The starting design is a 125-residue nanobody set against the RNA 2',3'-cyclic phosphodiesterase of Calditerrivibrio nitroreducens, with its CDR loops and part of its framework covering a patch of helix, loop and strand. Everything said here about binding is inferred from predicted structures, and nothing has been measured.

Target sequence: MRSFIALDLKEDNKKSILNYVSGFRGILVGKFIPESQLHSTLFFFEDFKGNLNDLKAFFKEVAFSPFDLEITGFDYFSFKDNPTILFLKYKTQRLYDYYKHLKDFLDRYKISYDKKPFKEHITVCRIKKVDDLDLFRRRILSANETFFPVTITVPSISFYRSKLMSSGPVYEKLFSLGGV

Starting nanobody: QVQLVESGGGSVQAGGSLRLSCAASGKFLKPISMGWFRQAPGKEREGVAALIPGVTNPYYADSVKGRFTVSLDNAKNTVYLQMNSLKPEDTALYYCAAQFLVLDSSGRAVLEGYWGQGTQVTVSA

Predicted structure:
């Protein structure tokens, strides 16, 4: 089962994200993440092989309190010097305790996940092409120089199934930390 | 394509008030954010307060919450910073900063950041 564990973002905060992202539509080709799918991934599973009942029981036992992220600017990931992901970076104090609890469970139960180093990010565009890389880099720097922090609430951390549809992936929330 | 002009700085004793103004002029599609940064001598520039469309509440730095109020006059494209209960620690060069959606030379809509020249605020003990 294709799936992931992610930070959910409060709905009214998602619109502010899309306003910032609008300034990149003219300088890259890619798939911009729709409002309903904005999130911050903690763990990704190409094929989840764990026991869902065990994971759900663990999720129910972890006490969860909503917390804030501070969005601080734009950045991007590359593959072989080509940008592939445009994202918003953020800071938070509360995430690492949850991340560690989740990681410890996954490792103890030998559940395989994508082993890329964790980085706090909200993907806003999956980039297919950037025609002018120097322009793209300059826009990132310019946007960051004048970026005012945006506080976004994380109301839940959830396990999602990703289903492939003819129109693209559709996400189904299965359960959340604290049993909701 | 956009110019930002600050005004309203000056000197005041601790506990006093000042109102900063920043007028935006030039060619743009729409504002994305407008607000204020400050920089004290020997310190890094820090964000102070901003209005960000689509965000329910303005941004305020923790050090100014409850004392400063940011507001916008859409008709004049002017952002204001009302600074009350000023402290010597508020002494800094205050910069208006904004991000606009603009057309570049190729006709593409892009996000651009702009800075004013700065206005000095000095708060004496």
């Amino acid at each position: 089962m294709r799936s992931f564990i992610a930070l959910d973002l409060k709905e009214d905060n998602k619109k502010s994200i899309l306003n910032y992202v609008s300034g990149f539509r003219g300088i890259l080709v890619g798939k911009f993440i729709p409002e309903s799918q904005l999130h911050s991934t903690l763990f990704f599973f190409e094929d989840f092989k764990g026991n869902l009942n065990d994971l759900k029981a663990f999720f129910k036992e972890v006490a969860f309190s909503p917390f804030d992220l501070e969005i601080t600017g734009f950045d991007y990931f590359s593959f072989k010097d080509n940008p592939t992901i445009l994202f918003l970076k953020y800071k938070t104090q509360r995430l690492y305790d949850y991340y560690k609890h989740l990681k410890d469970f996954l490792d103890r139960y030998k559940i395989s996940y994508d082993k890329k180093p964790f980085k706090e990010h909200i993907t806003v565009c999956r980039i297919k092409k950037v025609d002018d890389l120097d322009l793209f880099r300059r826009r990132i720097l310019s946007a960051n120089e004048t970026f005012f922090p945006v506080t976004i609430t994380v109301p839940s951390i959830s396990f999602y199934r990703s289903k492939l549809m003819s129109s693209g992936p559709v996400y189904e929330k299965l359960f959340s930390l604290g049993g909701v | 394509q956009v110019q930002l002009v600050e005004s309203g700085g000056g000197s005041v004793q601790a506990g006093g008030s000042l109102r900063l103004s920043c007028a935006a002029s030039g060619k743009f599609l729409k504002p994305i954010s407008m607000g204020w940064f400050r920089q004290a001598p020997g310190k890094e520039r820090e964000g102070v307060a901003a209005l960000i469309p689509g965000v329910t509440n303005p941004y305020y730095a923790d050090s100014v919450k409850g004392r400063f109020t940011v507001s916008l006059d859409n008709a004049k494209n002017t952002v204001y910073l009302q600074m009350n209960s000023l402290k010597p620690e508020d002494t800094a060069l205050y910069y208006c900063a904004a991000q606009f959606l603009v057309l570049d030379s190729s006709g593409r809509a892009v996000l651009e950041g702009y800075w004013g020249q700065g206005t000095q605020v000095t708060v004496s003990a």

Numbering runs sequentially along each chain and follows no antibody scheme. The binder's F37, A50, Y59 and A97 gather around target F148, while I32 and I52 lie against target Y20. In CDR3, Q99 hydrogen bonds to target A143 and T146, L111 rests on target G23, and E112 forms a salt bridge with target R139. Each step mutates the parent sequence, meaning the best design so far, and is compared with it.

The first step, S33L in CDR1, is expected to reduce affinity sharply. The serine only grazes target Y20, T146 and F148, and with leucine no reliable pose is predicted. A likely reading is that this position sits in a tight space with little room for a branched side chain, so light contact need not mean a cavity waiting to be filled.

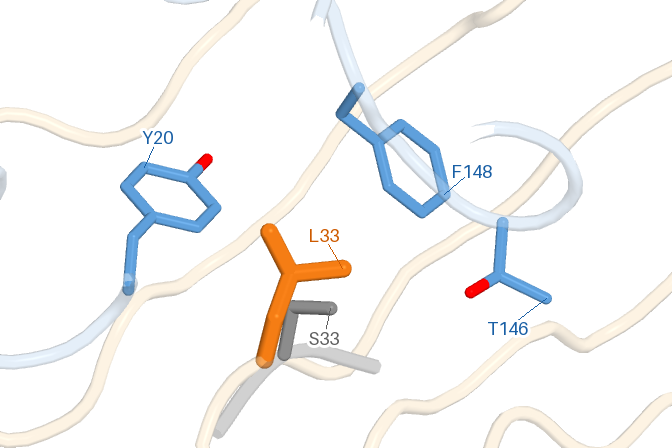
S33L beside target Y20, T146 and F148, with the old side chain in gray, the new one in orange and target residues in blue. The close-ups each come from a single predicted structure, whose polar contacts are dashed; the text counts only contacts that most of the models share.

L111M in CDR3 is expected to leave affinity about the same. Leucine lies against target G23 and shares a backbone-to-backbone hydrogen bond with it. Methionine loses that bond but also reaches target F24 and A143, and the backbone of binder I32 picks up a hydrogen bond to target N19. One flexible hydrophobe seems able to stand in for the other, and the parent keeps leucine.

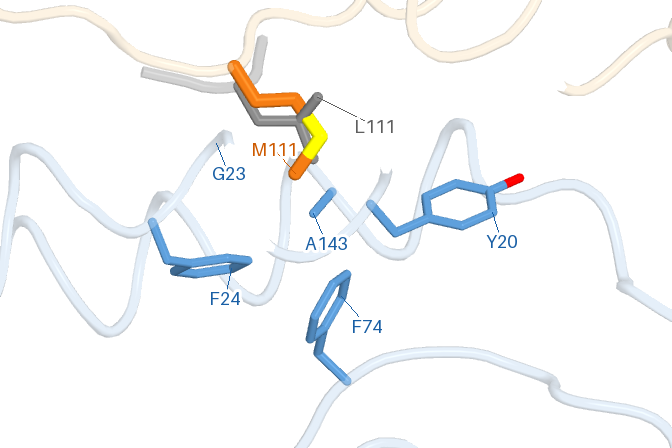
L111M with target Y20, G23, F24, F74 and A143.

With A50Y in CDR2, affinity is expected to fall. Alanine simply touches target F148, whereas tyrosine also covers P149 and hydrogen bonds to the target backbone at P149 and V150. Binder S33 settles against F148 too. However, binder F37 leaves target T146, Y59 leaves target P149, and Q99 loses its bond to the T146 backbone. The large ring probably earns its contacts by displacing its neighbours.

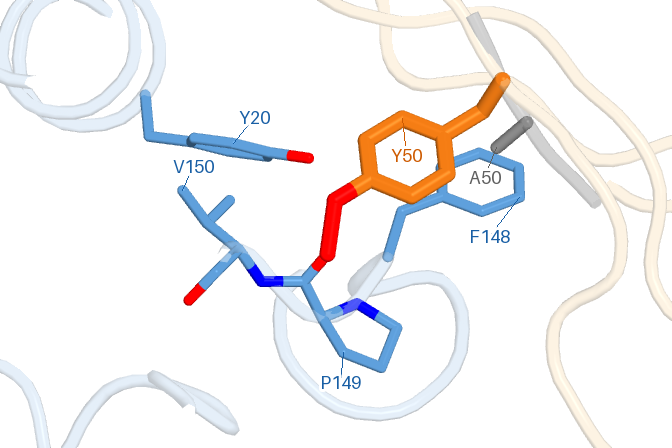
A50Y with target Y20, F148, P149 and V150.

G113A in CDR3 should make little difference to predicted affinity. Glycine skims target S142 and T146, and the added methyl group rests on T146. Binder W115 gains contact with target E145, and the L111 backbone bonds to target R139, while binder V110 loses its contact with that arginine. The gains and the loss appear to cancel, and glycine stays.

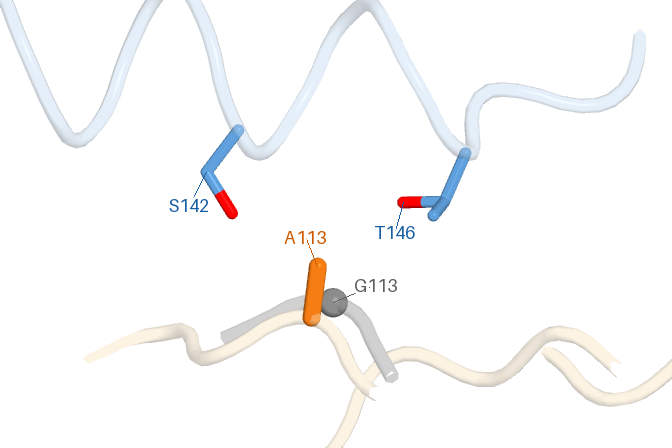
G113A next to target S142 and T146.

A large drop in affinity is expected from Q99D in CDR3. Glutamine lies against target T146, hydrogen bonds to it, and also bonds to the backbone of target A143 and T146. With aspartate, the model finds no dependable pose. The likely problem is a charge in a sheltered site near backbone carbonyls, where a carboxylate is costly to strip of water and has no hydrogen to donate.

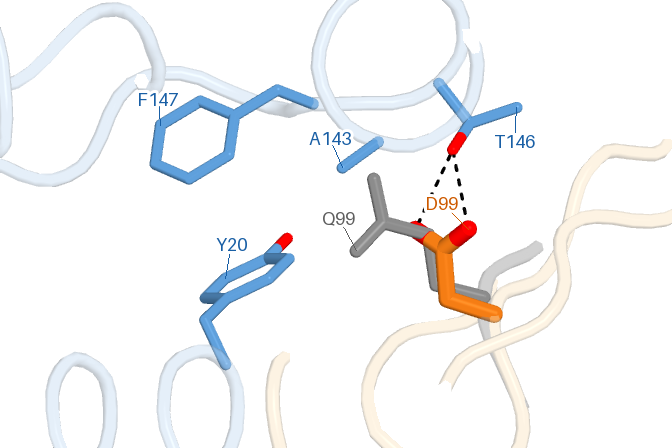
Q99D among target Y20, A143, T146 and F147.

The next step pairs a CDR2 and a CDR3 mutation, V55Q/Q99L, and is expected to enhance affinity. Where V55 only leaned on target S16, Q55 hydrogen bonds to it and lies against target V150. L99 gives up the glutamine's hydrogen bonds for nonpolar contact with target Y20 and A143. Binder L111 gains target F24 and loses its backbone bond to G23.

Neither mutation is tested alone, so the credit belongs to the pair. Still, the hydrogen bonds at position 99 are evidently dispensable in this setting, which fits the idea that charge was the trouble with aspartate. This double mutant becomes the parent sequence.

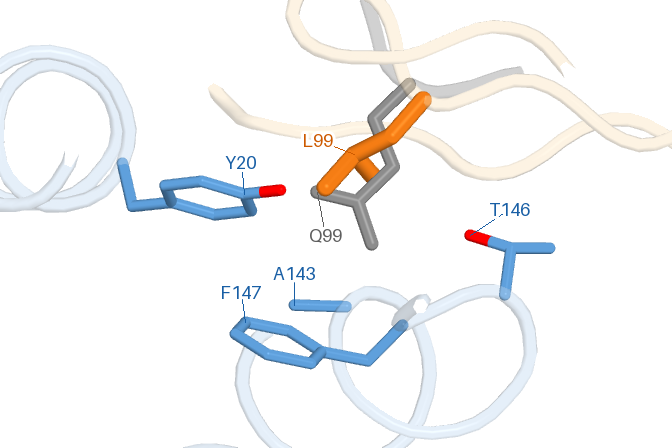
Q99L with target Y20, A143, T146 and F147.

Y59A in CDR2 is expected to reduce affinity greatly. The tyrosine spans target F148 and P149, while alanine keeps only F148. Binder F37 also loses target T146 and A97 loses F148, and new contacts from binder I32 to target N19 and L101 to target S22 do not compensate. The ring probably both covers this hydrophobic patch and holds the surrounding residues in position.

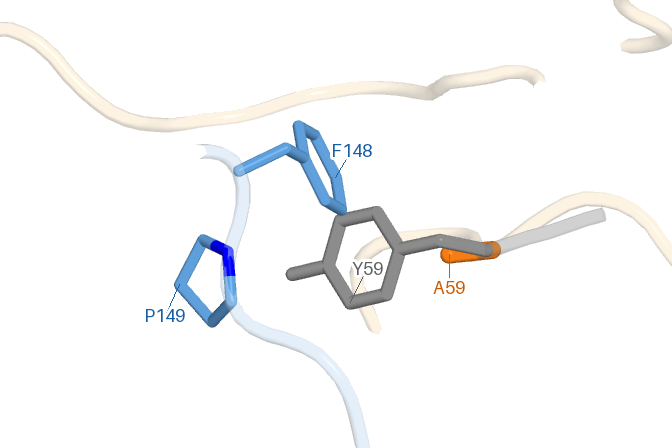
Y59A against target F148 and P149.

For L111E, the expectation is a steep loss of affinity. In the current parent, leucine sits among target G23, F24, F74 and A143, and glutamate yields no trustworthy pose. That largely nonpolar pocket accepted methionine earlier, but it appears to offer nothing to offset a buried negative charge.

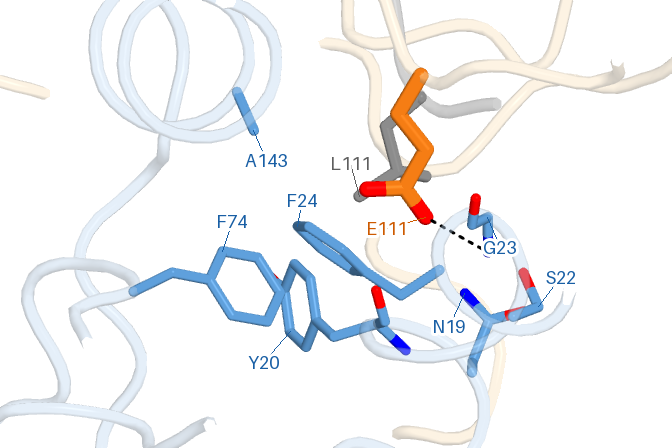
L111E with the surrounding target residues, including Y20, G23, F24, F74 and A143.

L101S in CDR3 is expected to reduce affinity by a wide margin. Leucine only brushes target S22 and G23, and serine makes no consistent contact with the target. Binder I32 gains target N19, and L111 recovers its backbone bond to G23. These contacts do not explain so large a loss, though the leucine may help support the shape of CDR3.

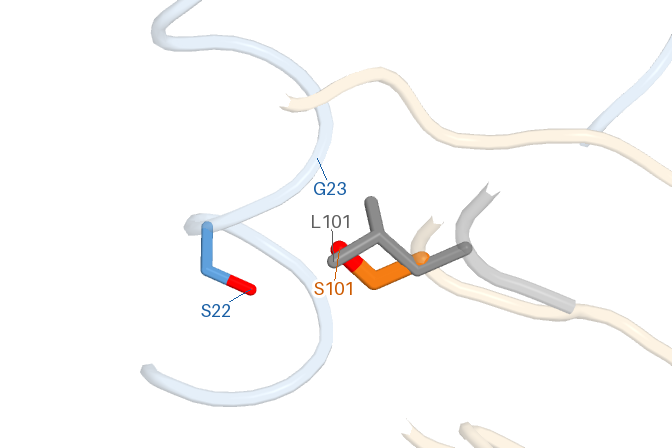
L101S near target S22 and G23.

Little change in affinity is expected from E112W in CDR3. Glutamate pairs with target R139, while tryptophan trades that salt bridge for contact with R139 and S142. An aromatic ring can lie comfortably along an arginine side chain, which may be why the exchange comes out even. The parent retains glutamate.

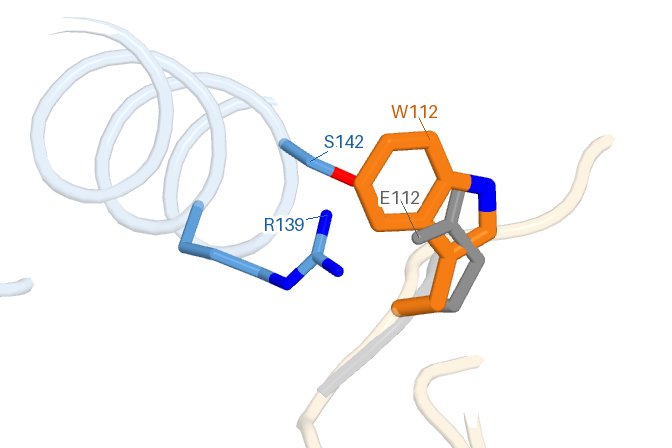
E112W with target R139 and S142.

The CDR1 double mutation K30I/I32F is expected to reduce affinity. In this parent, K30 hydrogen bonds to target N19, and isoleucine there has no lasting target contact. F32 keeps the contact that I32 had with target Y20 and adds N19. Binder L111 regains its backbone bond to target G23 but loses F24. The missing lysine bond or the bulkier ring could be responsible, and this step cannot separate them.

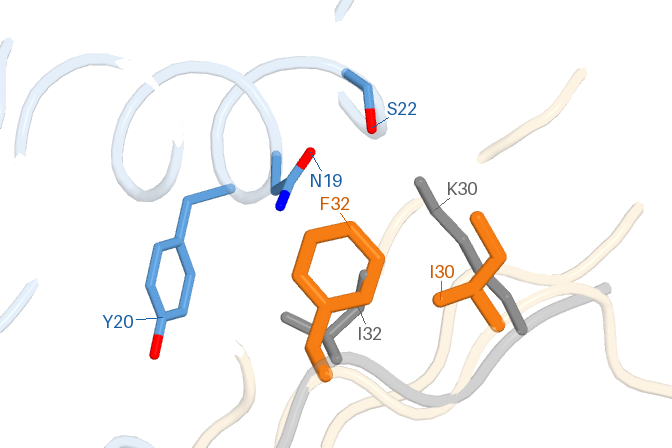
K30I/I32F with target N19, Y20 and S22.

Affinity is expected to drop heavily with L111D. Aspartate still touches target G23 and hydrogen bonds to its backbone, but it abandons the leucine's contacts with target F24, F74 and A143. The binder's I32 backbone also gains a bond to target N19. Taken with the methionine and glutamate results, this suggests that the pocket needs hydrophobic bulk, which added hydrogen bonds do not replace.

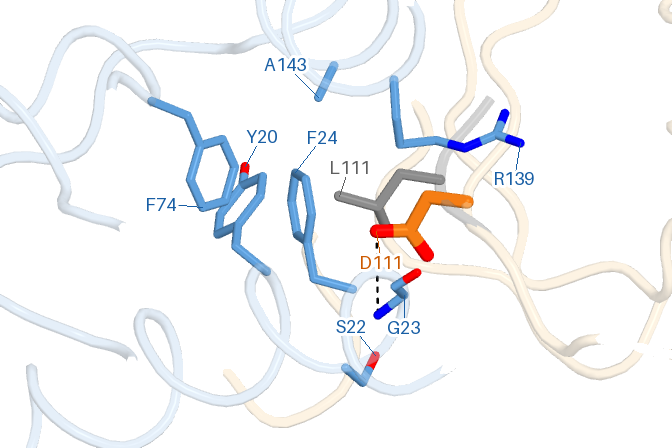
L111D with nearby target residues, including G23, F24, F74, R139 and A143.

I32L/D104N, in CDR1 and CDR3, is expected to leave affinity essentially unchanged. L32 keeps target Y20, adds a backbone hydrogen bond to it and reaches N19. Position 104 stays peripheral, grazing target R139 as aspartate and G26 as asparagine. Binder L111 regains its backbone bond to target G23 and E112 lies closer along R139, but A97 loses target F148. These conservative swaps seem tolerated together and are not carried forward.

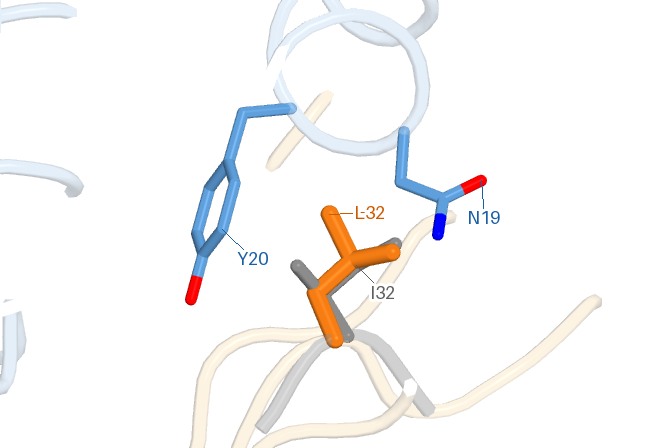
I32L beside target N19 and Y20.

A98S in CDR3 is likewise expected to be about neutral for affinity. Both alanine and serine make only glancing contact with target T146. Binder I32 gains target N19, while A97 loses target F148. Serine is presumably small enough to fit much as alanine does, and the parent is unchanged.

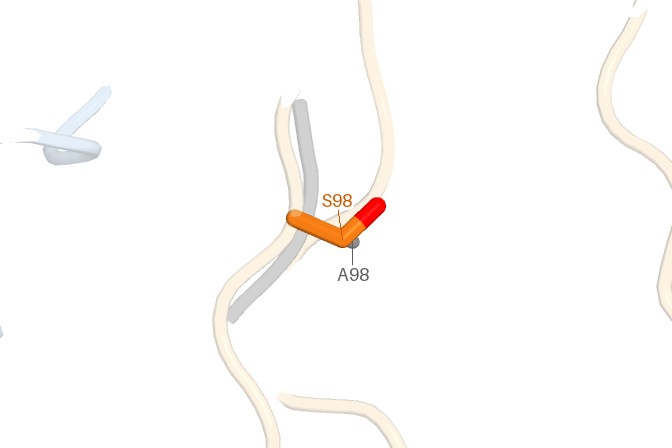
A98S, with no target residue close enough to be drawn.

I52R in CDR2 is expected to enhance affinity. Isoleucine touches target Y20 and V150, and arginine keeps only Y20. Elsewhere, binder Q55 settles against target S16 and the L111 backbone bonds to target R139. No salt bridge appears for the new arginine, so the contacts do not clearly explain the gain. Its long side chain may lie along the tyrosine while leaving the charged tip in solvent. I52R joins the parent sequence.

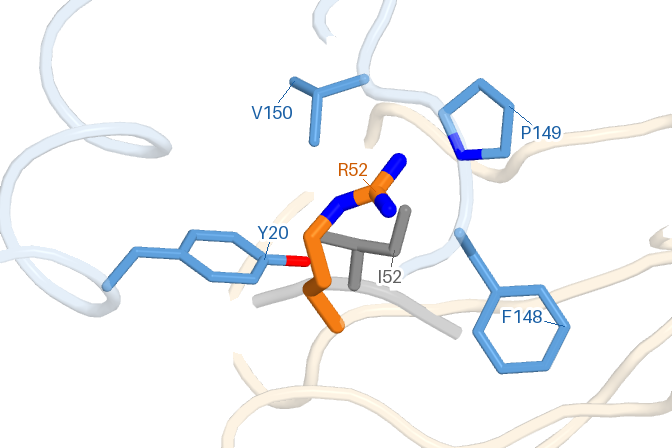
I52R with target Y20, F148, P149 and V150.

Next door in CDR2, P53A is expected to raise affinity. The proline bonded to target N19 through its backbone in the starting design, but has no stable contact in the current parent. Alanine rests on N19. Binder R52 now reaches target F148, the G54 backbone bonds to target S16, and Q55 shifts its packing from S16 to V150, while the L111 bond to target R139 disappears. Removing the proline ring plausibly lets the loop settle into a better fit. The mutation is kept.

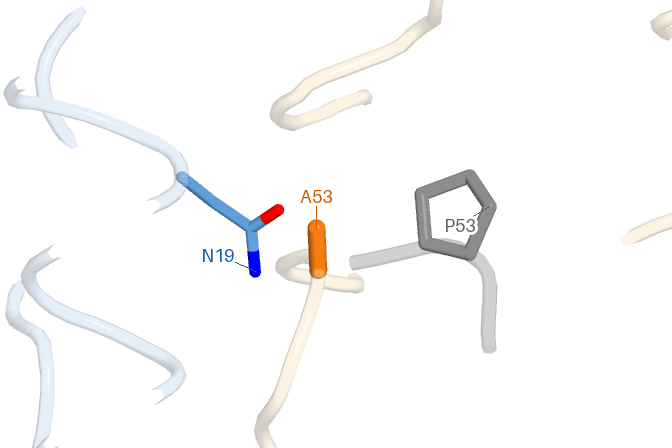
P53A near target N19, with the old binder laid onto the new pose.

V110R in CDR3 is expected to reduce affinity substantially. Valine lies against target R139, and arginine keeps that contact but brings a positive charge right beside it. The salt bridge from binder E112 to R139 is lost, as is the contact between binder R108 and target I27. Since E112W gave up the salt bridge at little predicted cost, repulsion and the resulting disturbance of the loop are the likelier causes.

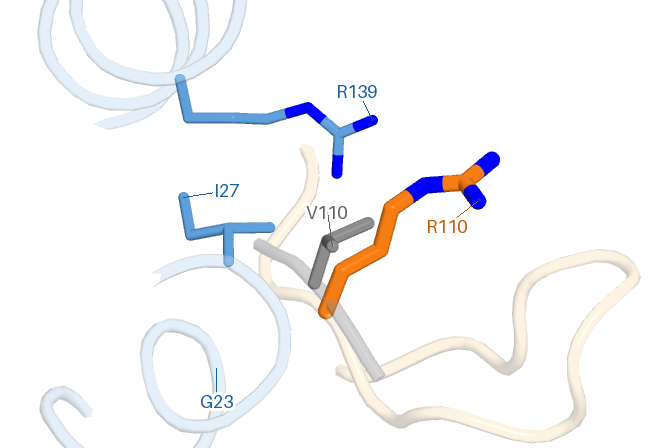
V110R with target G23, I27 and R139.

With A98I, a reduction in affinity is expected. Alanine's faint contact with target T146 disappears, and the binder's G54 backbone loses its bond to target S16. The effect looks indirect. Serine was tolerated here, so the bulkier isoleucine may crowd the base of CDR3 and shift how the loops sit. Alanine stays.

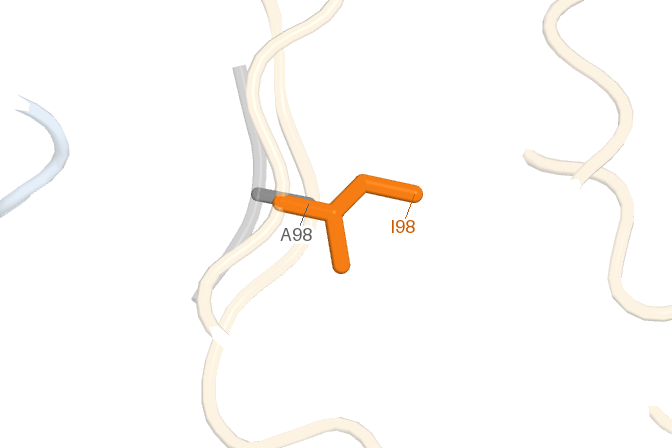
A98I, with no target residue near enough to appear.

The best design overall is I52R/P53A/V55Q/Q99L. It is expected to enhance affinity greatly over the starting nanobody, and its interface is predicted with confidence. In that model, R52 and Q55 also hydrogen bond to the target backbone at P149 and T151, respectively.

Final nanobody: QVQLVESGGGSVQAGGSLRLSCAASGKFLKPISMGWFRQAPGKEREGVAALRAGQTNPYYADSVKGRFTVSLDNAKNTVYLQMNSLKPEDTALYYCAALFLVLDSSGRAVLEGYWGQGTQVTVSA

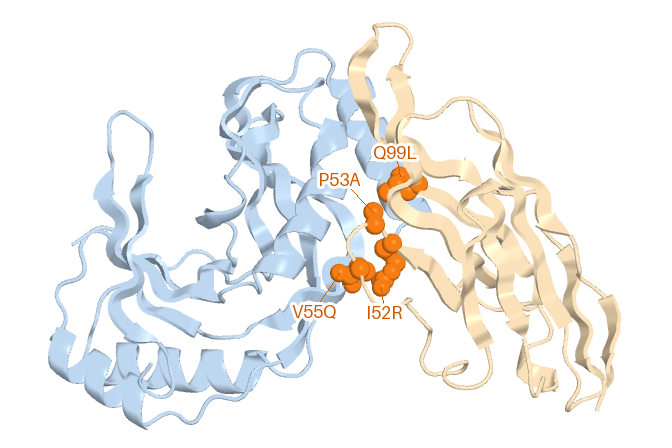
The whole final complex, with the target in pale blue, the binder in pale orange and the side chains that differ from the start as orange spheres.

For this target, the predictions favor a binder that covers two hydrophobic regions. Around target F148 and P149, that means an aromatic ring at binder position 59, supported by F37, with small residues at 33 and 50. Around target Y20, F24, F74 and A143, it means leucine or methionine at 111 and an uncharged residue at 99, where the best design has leucine. An aliphatic residue at 32 suits target Y20, and L101 is worth keeping despite its slight contact.

At the edges, the favored CDR2 has arginine at 52, alanine at 53 and glutamine at 55, reaching target S16, N19 and the backbone around V150, while K30 supplies a hydrogen bond to N19. Target R139 is accommodated by valine at 110 and either glutamate or tryptophan at 112. The predictions argue against acidic residues at 99 or 111, a positive charge at 110, and extra bulk at 33, 50 or 98.